# Substitutions in a minibinder against a CoA-binding domain-containing protein

The target is a CoA-binding domain-containing protein from Bacteroidota.

Target sequence: MASLKQIEEFMAATPVAFVGVSRNPKKFGHAAFKELKEKGLDIIPVNPLADEILGIKAYRDVKSMPPEVKGVIIMTRKDQTAGIVRDAREKGINNIWIQQMADSREALRDLEGSGINYVTGECILMHYKPHSIHKFHKGIRKFLGVFPK

Starting binder: ESEEKKELKKIKREFKKVLRAAKKIAKQNGLLSDDDDDDDDDDDLDTLKALGFGEDFLELVLDSDDPFDAEMQMAFFFSFLRRNFPGFESLL

Folding the sequences together gives this model.
């Protein structure tokens, strides 16, 4: 369970690389990347098969990305996550977000005691300028008139 | 192959259950009218629109061919409902 401090520290660690994004708009990784980019996150795609995603140069792996990258979001299958964590550590990355459903015991063991700030078991879309249903409907209720009560 | 299709079918069935609970919570919170009791696919889309989602999100889950990806989308939707409607799980 991540603390608020861990989450806030991650969000300050930009630019952020996003591992697990594809060009396929039908994939959650693509939708999540697009949402974060549109909300202004300084985000870079990592994909071994694409030269760019949504107009942004894609890097083949964590090892090849530019040295100014400060954080990594991991949205891959569980069996790939530990390798990406190891690559991030070798690169000197100090902030890692493992998206809910992407964590593995091996990846978490590698992060314990490492000094790296990491978040697991959380959805990044719920923590970076998240959509608020109450703000949305507060505006609509005013525009469309007020329900009784 | 067959196991993958069975898992996808299970995830999509669970998504439909979560959508029915989401419809109930949207009505309880005044986000959706009680006047329309249609049980068709437009009802699912109306529910998602009332929660601030577009048509693309419904297609992401229902048209997925990858159980891992479908599971991530389900986890996202579940997290959204829990964040915006504490106690949502009691309706499942």

All structures and outcomes here are computed, not measured, with each effect judged by comparing predicted interfaces.

## Step 1: G30Y, D63W, N84W

G30Y, D63W and N84W are together predicted to weaken binding, so the starting design remains the template. In binder helix 4, N84 hydrogen-bonds to the backbone of target I133; tryptophan gives that up to lie against target F147. The other new aromatics find little to hold, and binder D66 loses its salt bridge to target R77.

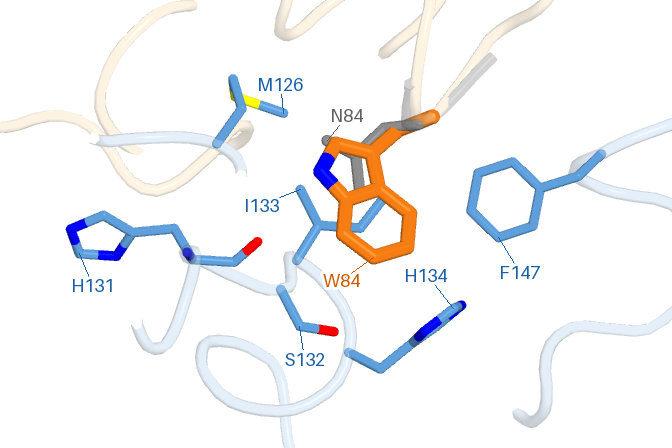
N84W near target I133 and F147, with the old side chain gray, the new one orange and target residues blue. Dashes in these pictures mark polar contacts in a single prediction; the discussion ignores those that don't recur across predictions.

## Step 2: L60E, M72W

The variant with L60E and M72W scores below the template. In helix 4, W72 keeps methionine's contacts with target F28 and M75 and adds a hydrogen bond to the Q100 backbone. But its binder neighbors F68 and A75 lose some packing, perhaps through crowding, while E60 in helix 3 only grazes target K26, where leucine rested.

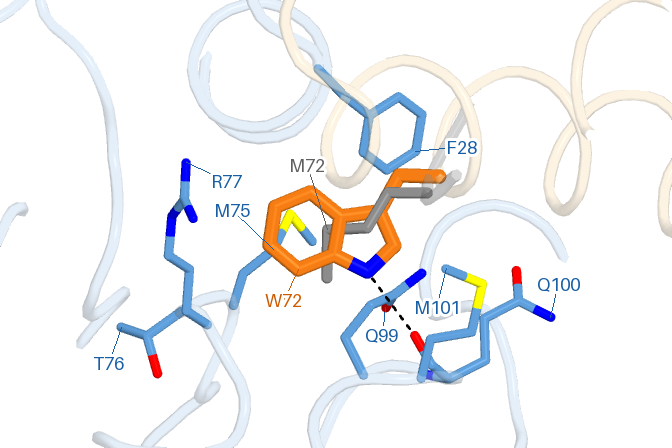
M72W among target F28, M75, Q100 and M101.

## Step 3: L51P, E71D

L51P with E71D is predicted to be very damaging. D71 still meets target M101, but proline in helix 2 abandons leucine's contact with target I133. The backbone hydrogen bond from binder A50 to target H137 also goes, and the pose shifts. Proline, lacking an amide hydrogen, may distort this end of the helix.

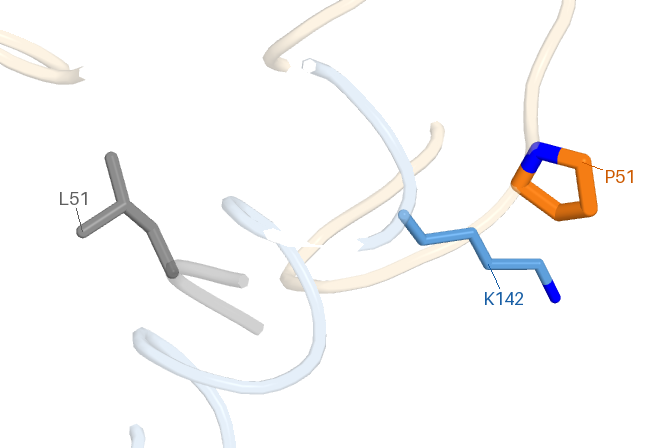
L51P and target K142, with the old binder laid onto the new pose.

## Step 4: G30A, F76I, S79G

With G30A, F76I and S79G, the design is expected to be a much weaker binder. It cannot be placed reliably, so only the old contacts offer clues. In helix 4, F76 covers target F28, L125 and M126, and S79 hydrogen-bonds to target Q100. Isoleucine probably underfills that hydrophobic patch, while glycine removes the hydroxyl and tends to loosen helices.

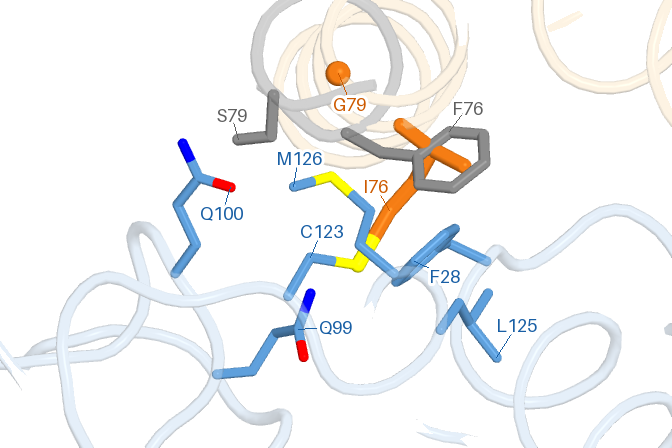
F76I and S79G with target F28, Q100, L125 and M126.

## Step 5: M72I, A75F

Pairing M72I with A75F is predicted to weaken binding sharply. The contacts hardly explain it: I72 keeps methionine's partners and adds target M101, while F75 keeps target Q100 and loses M101. A β-branched residue and a bulky ring one turn apart may seat helix 4 less well.

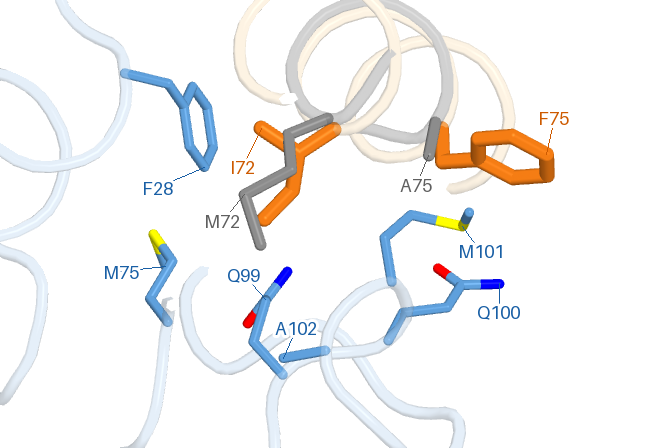
M72I and A75F beside target F28, M75, Q100 and M101.

## Step 6: D65Y, R83M

D65Y and R83M are predicted to be damaging. The loop substitution trades a salt bridge with target K27 for a hydrogen bond to N24. In helix 4, M83 still touches target M126 but cannot hydrogen-bond to its backbone as arginine does, and leaves P130. New packing by binder F57 apparently does not compensate.

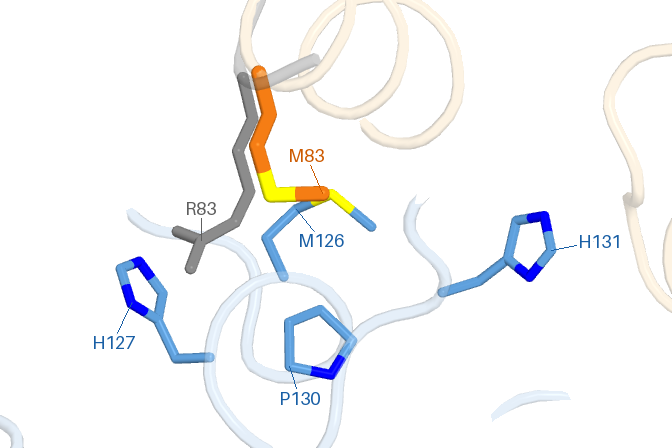
R83M next to target M126 and P130.

## Step 7: A75L, F80L

A75L plus F80L scores far below the template. L80 retains the ring's partners, target M126 and H131. L75, however, loses target Q100, and the hydrogen bonds from binder S79 to Q100 and binder A50 to target H137 disappear. Together with step 5, this suggests little room at position 75, though neither step isolates it.

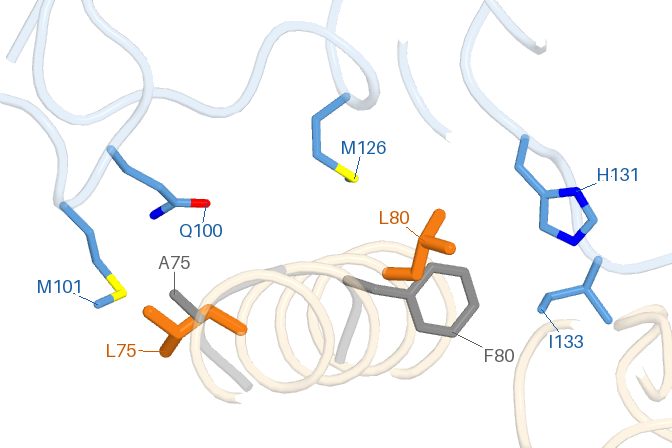
A75L and F80L with target Q100, M101, M126 and H131.

## Step 8: F68V, R83L

Introducing F68V and R83L is expected to give a far weaker binder. Valine seems too short to reach target T76 and R77, where the phenyl ring lay, and leucine keeps target M126 without arginine's hydrogen bond. Both ends of helix 4 thus lose contacts, and binder D66 no longer pairs with R77.

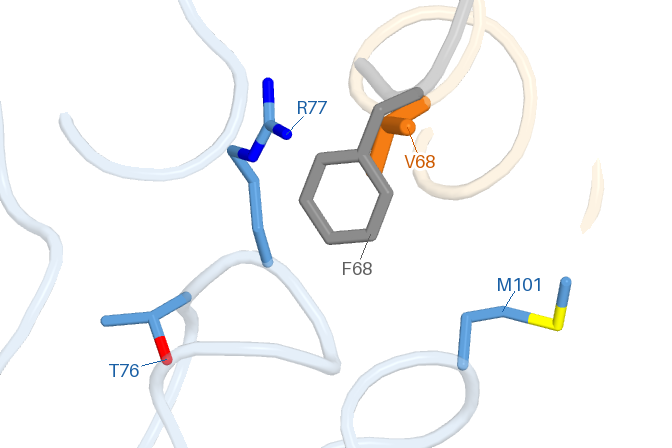
F68V opposite target T76, R77 and M101.

## Step 9: L51V, R83K, F85D

Together, L51V, R83K and F85D are predicted to weaken binding greatly, and no dependable pose emerges. In the template, binder L51 and loop residue F85 both lean on target I133. Shortening one and charging the other plausibly spoils that hydrophobic cluster, and lysine may not reproduce arginine's hydrogen-bonding geometry.

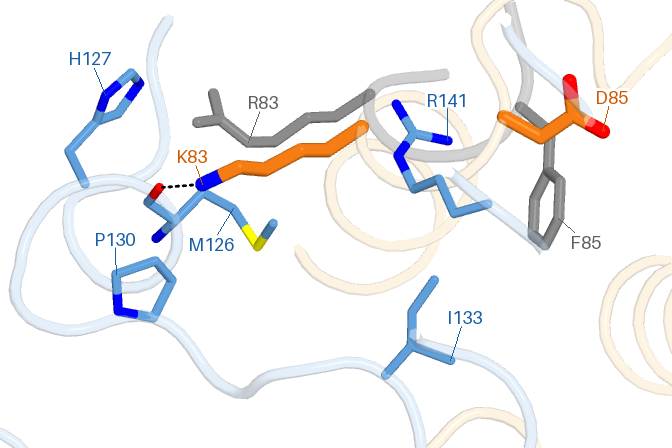
R83K and F85D near target M126, P130 and I133.

## Step 10: D66Y, M72V

The combination of D66Y and M72V scores well below the template. Its placement is uncertain, but tyrosine cannot replace the loop aspartate's salt bridges to target K27 and R77. Valine probably also lacks methionine's reach toward target F28, M75 and Q99.

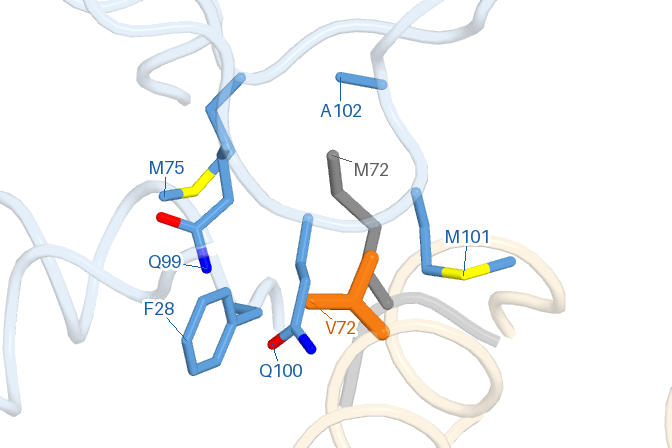
M72V with target F28, M75 and Q99.

## Step 11: M72S, Q73E, R83L

M72S, Q73E and R83L, all in helix 4, are predicted to be highly damaging. S72 and E73 still meet target F28, but the small serine loses M75 and Q99. L83 forfeits the hydrogen bond to target M126 and only brushes it. New contacts with target H131 and K27 seem insufficient to offset this.

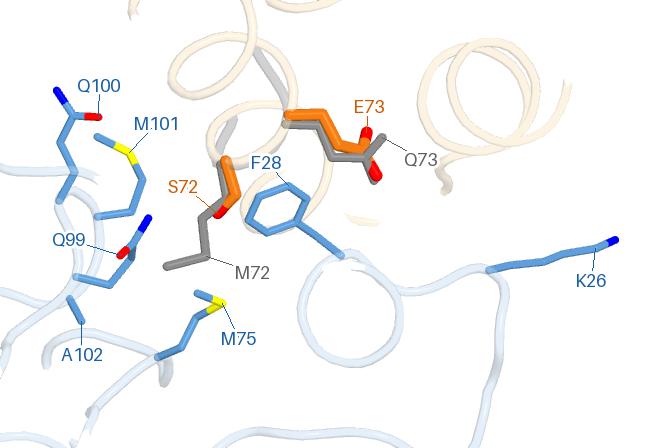
M72S and Q73E around target F28, M75 and Q99.

## Step 12: E71K, Q73W

E71K with Q73W is predicted to strengthen binding, and both substitutions enter the template. Where glutamine in helix 4 met only target F28, the indole spreads across K27, F28, A31, V146 and F147 and hydrogen-bonds to the K26 backbone. K71 largely withdraws from target M101, so tryptophan is the likelier source of the gain, which comes despite a lost salt bridge at binder D65.

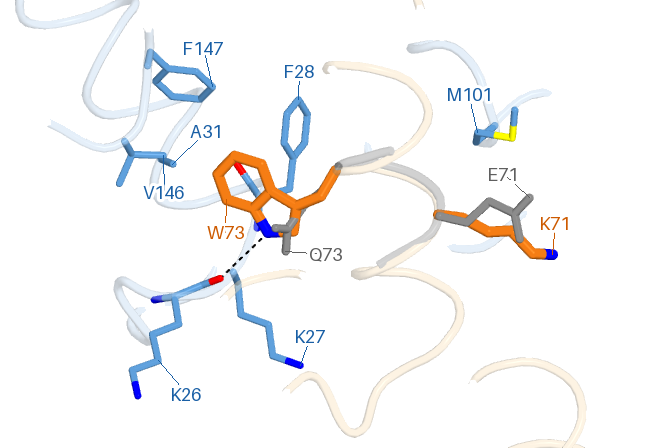
Q73W and E71K with target K26, F28, M101, V146 and F147.

## Step 13: G52W, W73Q

A design carrying G52W and W73Q scores far below the new template. Restored glutamine contacts only target F28, the loop tryptophan merely skims target H131, and the pose shifts. This fits an important role for W73, although losing a flexible glycine could also contribute.

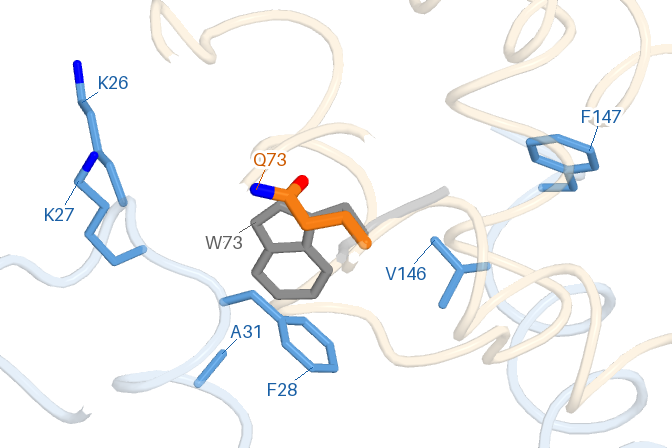
W73Q among target F28, A31, V146 and F147.

## Step 14: L51M, D66V, D69E

L51M, D66V and D69E are expected to make a much weaker binder, and the modelled complex is unreliable. Valine removes the charge that paired with target K27. Binder D69, early in helix 4, hydrogen-bonds to the backbone of target F28, an arrangement that glutamate's extra methylene may upset.

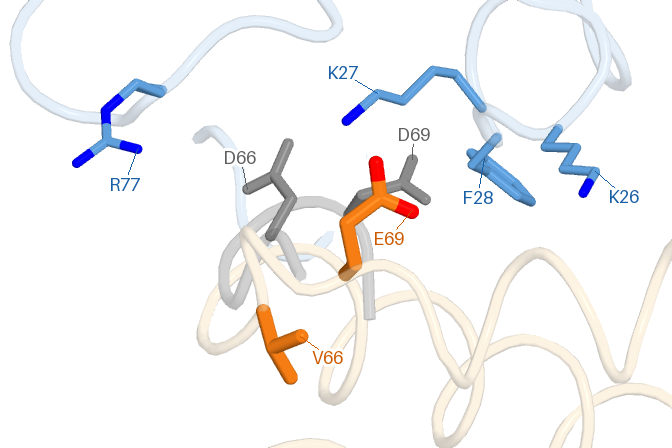
D69E and D66V near target K27, F28 and R77, with the variant laid onto the earlier design's pose.

## Step 15: D38G, L60M, M72Q

D38G, L60M and M72Q are predicted to be advantageous, and all are carried forward. Q72 stays against target F28 and swaps packing with M75 and Q99 for a hydrogen bond to the M75 backbone. M60 keeps leucine's partners, target K26 and V146, while loop position 38 makes no lasting contact before or after.

Elsewhere, binder G52 and E55 gain main-chain hydrogen bonds with target K149 and F143, although D66 loses its salt bridge and W73 its hydrogen bond. No single substitution can take the credit.

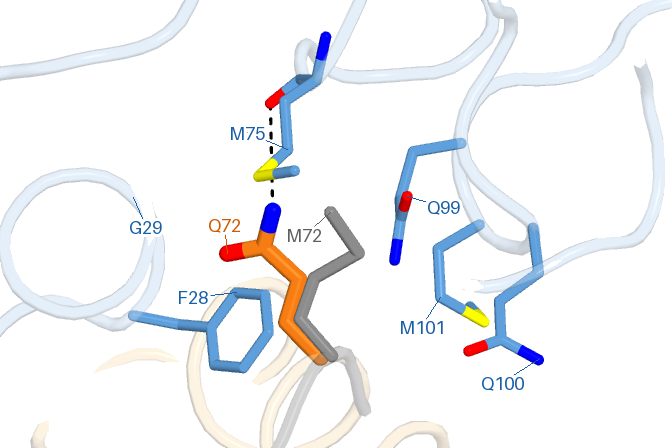
M72Q beside target F28, M75 and Q99.

## The final design and what the target wants

The best design comes from step 15, carries D38G, L60M, E71K, M72Q and Q73W, and is expected to be a much stronger binder than the start.

Final sequence: ESEEKKELKKIKREFKKVLRAAKKIAKQNGLLSDDDDGDDDDDDLDTLKALGFGEDFLEMVLDSDDPFDAKQWMAFFFSFLRRNFPGFESLL

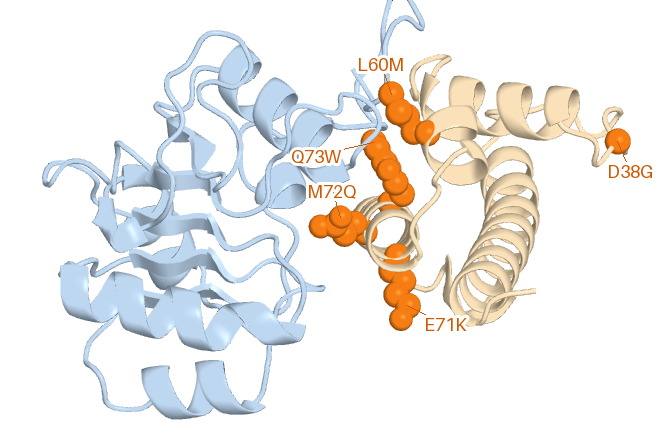
The final complex, with the target pale blue, the binder pale orange and side chains that differ from the start as orange spheres.

The predictions favor an interface built on binder helix 4, with aromatics facing the target: W73 against F28, A31, V146 and F147; F76 and F80 around M126; and F68 against T76 and R77. They also favor polar side chains that reach the target's backbone, namely binder D69, Q72 and R83, along with S79 for target Q100. Beyond that helix, hydrophobic L51 and F85 cover target I133, while the binder's main chain from 52 to 56 hydrogen-bonds to the target's C-terminal loop.

Since substitutions always came in groups, the cautions are inferences. The predictions disfavor bulk at binder position 75, smaller residues at the aromatic positions, short, β-branched or very large residues at 72, proline at 51, and replacement of R83 or the aspartates facing target K27.